# A nanobody against a bacterial cytoplasmic protein

The target is a cytoplasmic protein from bacteria, or possibly one domain of it. The site is mostly helical, with hydrophobic side chains lying among polar and charged ones.

Target sequence: MEDIRQERKEIIKRINYVTGQLQGIRKMIEENRNCLEVVQQLKASKSGVENIIAIMAHSEICQSHLSEEELKKVIKIISSS

Starting nanobody: QVQLQESGGGLVQAGGSLRLSCAASGTTGSIFLDGWYRQAPGKEREFVAAILGGRSKAYADSVKGRFTISRDNAKNTVYLQMNSLKPEDTAVYYCAVVTIDEGTGRTEHYWGQGTQVTVSS

Predicted complex (target, then binder):
């Protein structure tokens, strides 16, 4: 479906953003940057991943392809976040 | 922001029925998850039923076929119809809502204060 293809593209775009962010953090560590600065950037990346989890779980990709047992597991993940 | 008000609990004999309601008020983003959880004395809170994105419904195995979750979007209210009640269903029932900002994916979690359901034998 066209909607699912667009959703997939948007999710991958967000994943690519976080990937670039993590690569930048690796470089900060290699350059011996301030520890607090690195930790703050790592927390930003963690938050980005949590947002991707929510968008993925909300998407038609997930809701149209999950069994009820899988849906319960996704609901547990969402509820505990 | 979002305020949840549960109602419909009470005392009922085994085999009876109750309907729980959870009315949501306040400014919300999109509703991502509506759910009911319960906690019996001395036990951990457990999942009962949920609606994901207003569409997909899931139930705990212990309540399938007896409980039905539904949502009235006009009243912004989620219901739990509980039929064929058993003493084991005795618990405080909590409504939970998770909202999502579809632009950012940021979520917020809200809980009601709970409503007591007591099923006598």
């Amino acid at each position: 479906m066209e909607d699912i293809r667009q959703e997939r593209k948007e999710i991958i775009k967000r994943i690519n953003y976080v990937t670039g962010q993590l690569q930048g953090i690796r470089k900060m560590i290699e350059e011996n940057r301030n520890c607090l600065e690195v930790v703050q950037q790592l927390k930003a990346s963690k938050s980005g991943v949590e947002n991707i989890i929510a968008i993925m779980a909300h998407s038609e990709i997930c809701q149209s392809h999950l069994s009820e047992e899988e849906l319960k597991k996704v609901i547990k993940i969402i509820s505990s976040s | 922001q979002v305020q949840l008000q549960e109602s419909g609990g009470g005392l009922v004999q085994a085999g009876g029925s109750l309907r729980l309601s959870c009315a949501a008020s306040g400014t919300t983003g999109s509703i991502f998850l509506d759910g009911w959880y319960r906690q019996a004395p001395g036990k951990e809170r457990e999942f009962v039923a949920a609606i994901l994105g207003g569409r997909s419904k899931a139930y705990a195995d212990s309540v399938k076929g007896r409980f039905t979750i539904s949502r009235d979007n006009a009243k912004n209210t989620v219901y739990l119809q509980m039929n064929s009640l058993k003493p084991e269903d005795t618990a405080v029932y909590y409504c939970a809502v998770v909202t999502i900002d579809e632009g950012t994916g940021r979520t917020e979690h809200y809980w009601g204060q709970g409503t007591q359901v007591t099923v006598s034998s």

Numbering runs sequentially along each chain, without an antibody scheme. At the start, CDR1 and CDR3 meet the target around A54, H58 and I78, CDR2 lies over Q63 and L71, and the framework reaches E68, K72, I75 and S79. All structures and outcomes here are computed, and none has been measured experimentally.

## 1. S56L

S56L in the binder is predicted to strengthen binding greatly. This CDR2 serine touches only the target's L71, while leucine reaches both L71 and Q63. The added nonpolar surface probably outweighs the loss of a backbone hydrogen bond between binder Y59 and target E68. This becomes the working design.

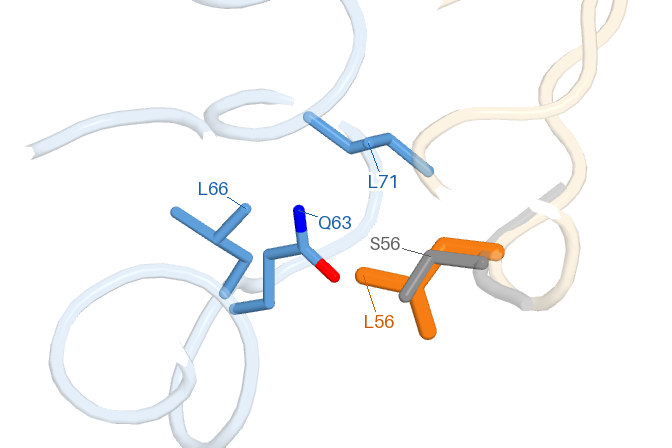
S56L beside Q63, L66 and L71, with the old side chain in gray, the new one in orange and target residues in blue. In every panel, a dashed line is a polar contact in that particular model; the text counts only contacts that most of the models share.

## 2. T104S

Carrying T104S, the binder is expected to attach about as firmly as before. Both residues hydrogen-bond from CDR3 to the target's R14 and N51 through backbone contacts, so threonine's methyl group seems to add little. The working design keeps T104.

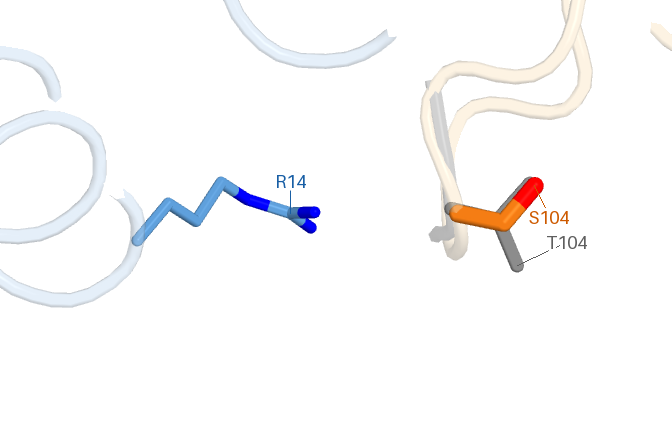
T104S near the target's R14.

## 3. F32N+L56H

With F32N+L56H, predicted binding deteriorates sharply. In CDR1, F32 rests against the target's A54, A57, H58 and I78, and asparagine retains only H58. H56 still meets Q63 and L71 and adds a hydrogen bond to E60, but binder L52 and A58 lose L71, and L52 picks up I78. Lost hydrophobic packing is a plausible cause, though neither mutation can be singled out. Both are dropped.

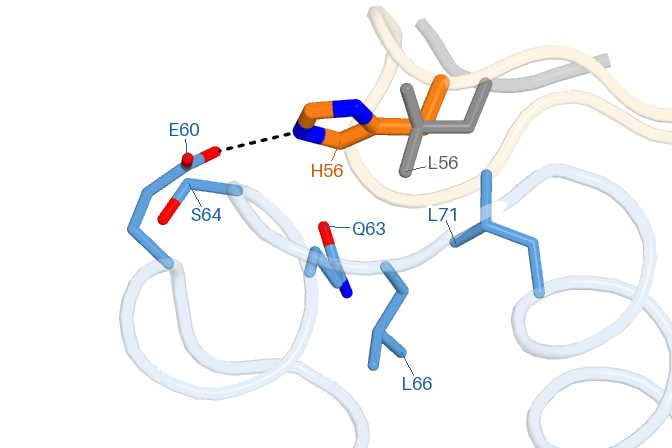
L56H with the target's E60, Q63, S64, L66 and L71.

## 4. F32Y+L33F

For the F32Y+L33F variant, the predicted result is a large loss. In the working design, L33 lies against the target's I75 and I78, next to the patch covered by F32. Enlarging both side chains may crowd CDR1, but the variant has no reliable placement from which to check this. Neither mutation is kept.

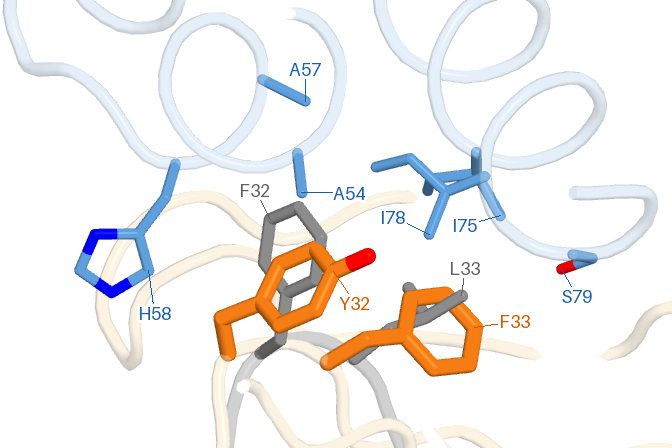
F32Y+L33F with the target's A54, A57, H58, I75, I78 and S79.

## 5. I100F

With I100F, affinity is expected to fall. This CDR3 isoleucine contacts the target's A54 and H58, and phenylalanine keeps both while adding I55. The contacts do not explain the loss, although a rigid ring may fit the helix less comfortably. I100 stays.

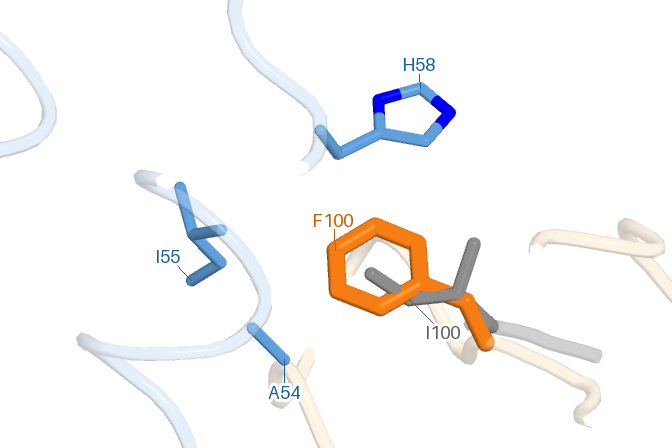
I100F beside the target's A54, I55 and H58.

## 6. E102S+G103S

E102S+G103S in the binder leaves predicted binding essentially unchanged. E102 lies against the target's H58 and hydrogen-bonds to it, whereas serine only grazes R14 and I55. S103 preserves the glycine's backbone hydrogen bond to R14. The glutamate's hold on H58 thus looks dispensable, at least in this pairing. The working design is unchanged.

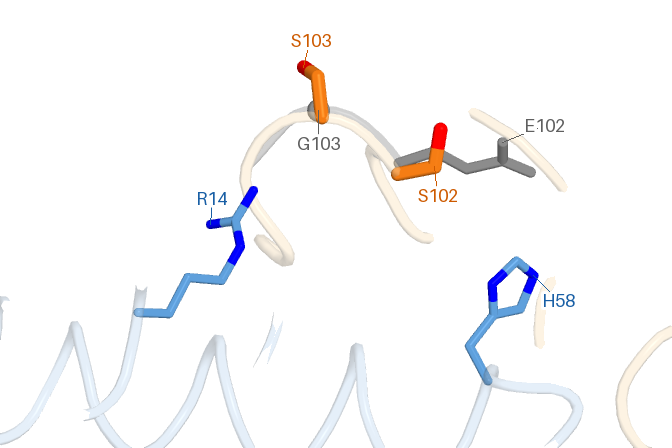
E102S+G103S near the target's R14 and H58.

## 7. H109F

Carrying H109F, the binder is predicted to attach far less firmly. Late in CDR3, H109 sits against the target's S79 and hydrogen-bonds to the backbone of the terminal S81. Phenylalanine has no ring nitrogen to make that bond, which may explain the loss, though its own placement is uncertain. Histidine is retained.

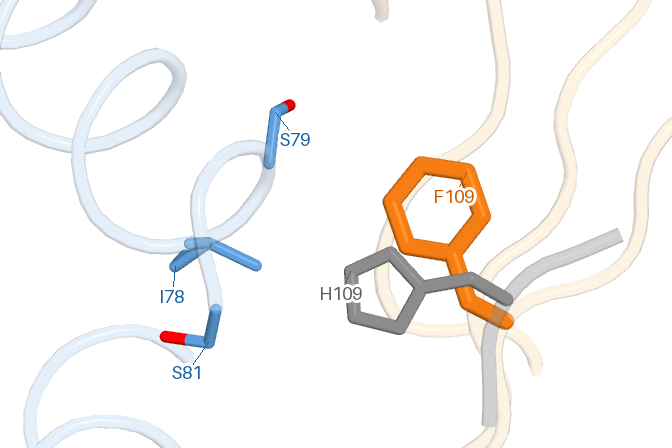
H109F beside the target's I78, S79 and S81.

## 8. L56I+G103Y

L56I+G103Y sets modelled binding far back from the working design. Isoleucine branches closer to the backbone than the leucine covering target Q63 and L71, and tyrosine adds bulk where CDR3 bonds to target R14. Either could disturb the fit, but with no trustworthy model of the complex the cause stays open. Both are discarded.

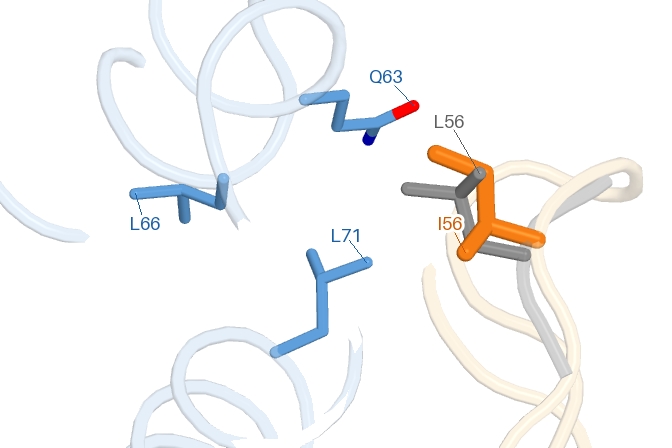
L56I with the target's Q63, L66 and L71.

## 9. L52H+E102N

For L52H+E102N, the computed result is a large loss, with no dependable binding geometry. L52 in CDR2 contacts the target's Q63 and L71, and E102 engages H58. Since serine was tolerated at 102 in design 6, a polar histidine against L71 is the likelier culprit, but it is never tested alone. Neither mutation carries forward.

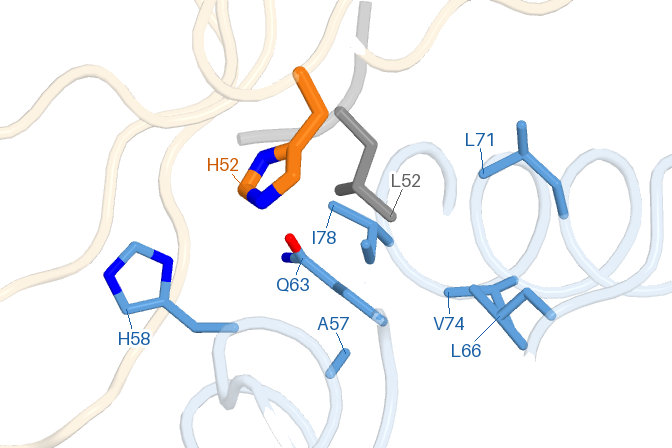
L52H, laid onto the earlier design's pose, among the target's A57, H58, Q63, L66, L71, V74 and I78.

## 10. I100V+R106S

With I100V+R106S, predicted affinity drops steeply. Valine shortens the side chain resting on the target's A54 and H58, and serine removes a CDR3 charge that only brushes N51. The variant cannot be placed confidently, so thinner packing and an altered loop both remain possible reasons. The pair is set aside.

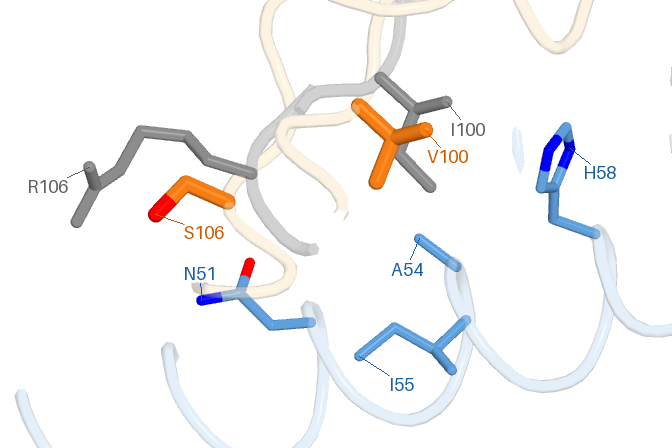
I100V+R106S with the target's N51, A54, I55 and H58.

## 11. G105V

G105V in the binder is predicted to weaken binding greatly. G105 only skims the target's N51, A54 and I55, and the valine variant yields no convincing complex. Glycine may allow a turn in CDR3, or a close approach to the helix, that a branched residue cannot. G105 remains.

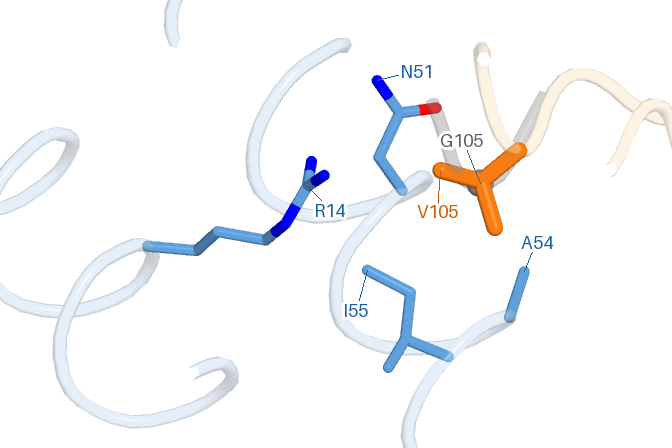
G105V near the target's R14, N51, A54 and I55.

## 12. G53N+Y59N

Carrying G53N+Y59N, the binder is expected to attach more firmly. In CDR2, G53 hardly reaches the target's Q63, whereas asparagine nestles against H58 and Q63 and hydrogen-bonds to both and to the backbone of A57. N59 gives up the tyrosine's backbone hydrogen bond to target K72. Elsewhere, binder L33 gains S79 and L52 loses Q63.

An amide can both donate and accept hydrogen bonds, so N53 suits this polar spot and is the likelier source of the gain, though no variant separates the mutations. Both enter the working design.

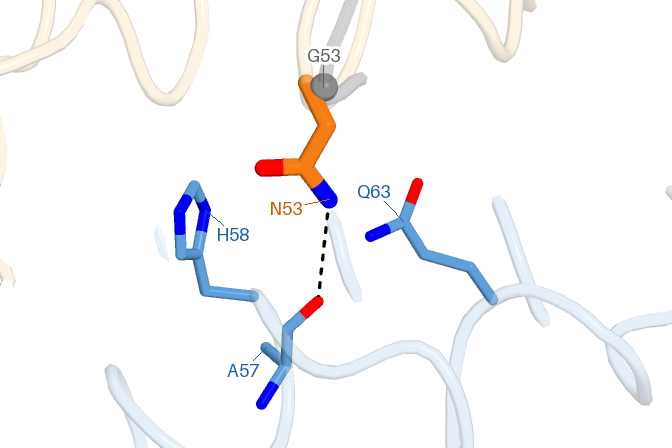
G53N beside the target's A57, H58 and Q63.

## 13. G105L

With G105L, predicted binding deteriorates badly. Leucine makes firmer contact with the target's I55 than glycine does, but binder I100 loses A54, G103 loses its backbone bond to R14, and L33 loses S79. New contacts from binder F47 to K72 and L52 to Q63 evidently do not compensate. Together with design 11, this suggests that bulk at 105 upsets the seating of CDR3. Glycine stays.

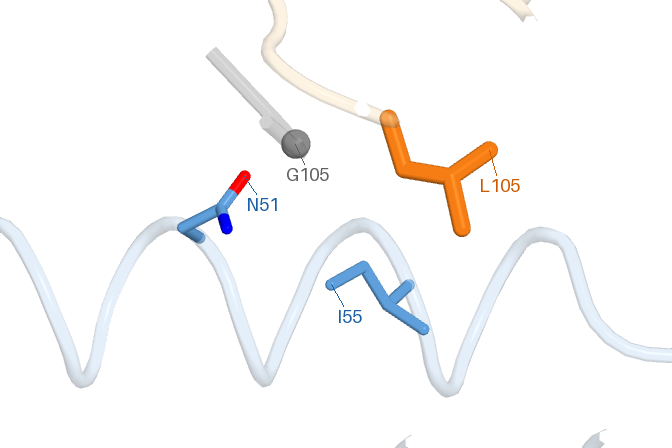
G105L near the target's N51 and I55.

## 14. F32L

For F32L, the predicted result is a gain over the working design. Leucine meets the same target residues as phenylalanine, namely A54, A57, H58 and I78, so the contacts alone do not explain it. A smaller, more flexible hydrophobic side chain may simply settle better there. L32 joins the working design.

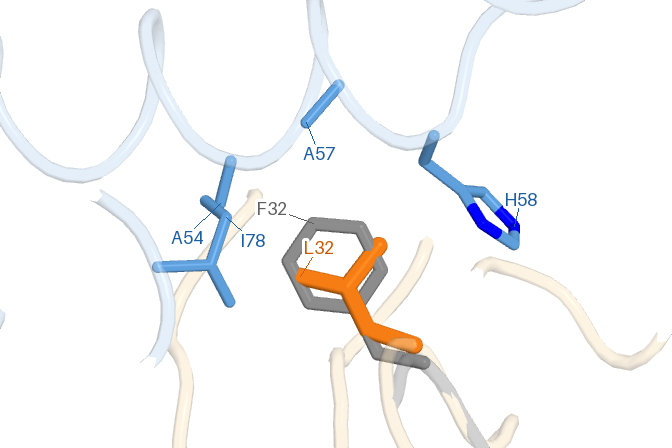
F32L with the target's A54, A57, H58 and I78.

## 15. L32Y

With L32Y, affinity is expected to fall sharply. Tyrosine keeps leucine's target partners and adds a hydrogen bond to the backbone of A54, while binder L33 loses S79. The new bond apparently cannot pay for a larger, more polar ring in this mostly nonpolar patch, which would also fit design 4. Leucine is kept.

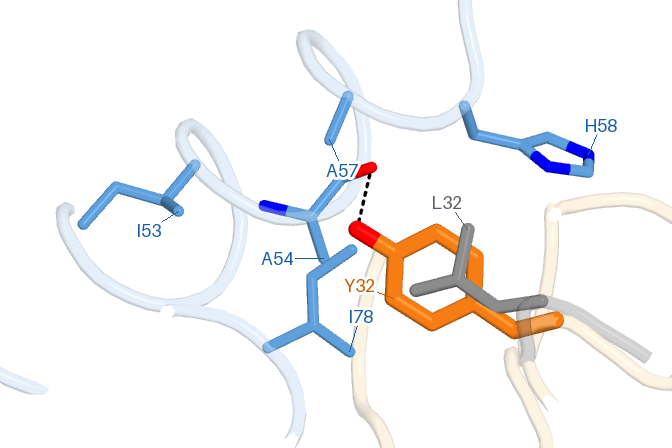
L32Y among the target's I53, A54, A57, H58 and I78.

## 16. T107D

T107D in the binder is predicted to weaken binding. This CDR3 threonine scarcely touches the target's A54, while aspartate presses against it, and binder L33 again loses S79. An alanine methyl offers a carboxylate nothing in return for displaced water, which may be the cost. T107 stays.

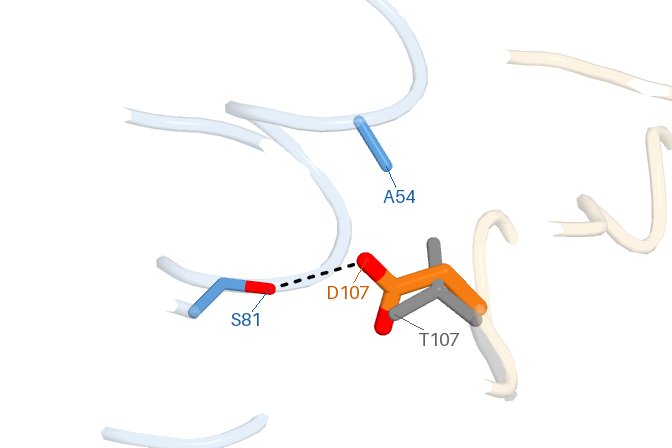
T107D near the target's A54 and S81.

## What this target wants

The best design overall is design 14, which carries F32L+G53N+S56L+Y59N and is predicted to bind far better than the start, with a confidently modelled interface.

Final nanobody: QVQLQESGGGLVQAGGSLRLSCAASGTTGSILLDGWYRQAPGKEREFVAAILNGRLKANADSVKGRFTISRDNAKNTVYLQMNSLKPEDTAVYYCAVVTIDEGTGRTEHYWGQGTQVTVSS

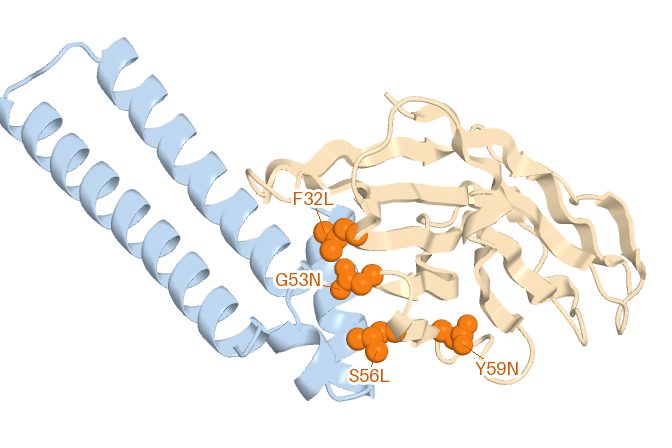
The final complex, with the target in pale blue, the binder in pale orange and side chains that differ from the start as orange spheres.

The predictions favor medium-sized aliphatic side chains over the target's nonpolar surface. That means leucine at binder position 32 against A54, A57, H58 and I78, leucine at 56 against Q63 and L71, and isoleucine at 100 against A54, I55 and H58. Binder L33 and L52 extend this cover over I75, I78 and L71, although neither is varied alone.

At polar spots, the predictions favor hydrogen-bonding partners: H109 at the target's C-terminus and, with the caveat that it arrives alongside Y59N, N53 beside A57, H58 and Q63. The final model also retains the CDR3 backbone bonds to R14 and N51. The bond from binder Y37 to S79 and the salt bridges from binder R55, D61 and K64 to target E60, K72 and E68 persist untested.

Serine appears tolerated at 104, and at 102 and 103 together. The predictions disfavor bulky replacements for G105, tyrosine at 32, phenylalanine at 100 or 109, and aspartate at 107. Several of these add a contact and still lower predicted binding, so fit seems to matter more here than reach.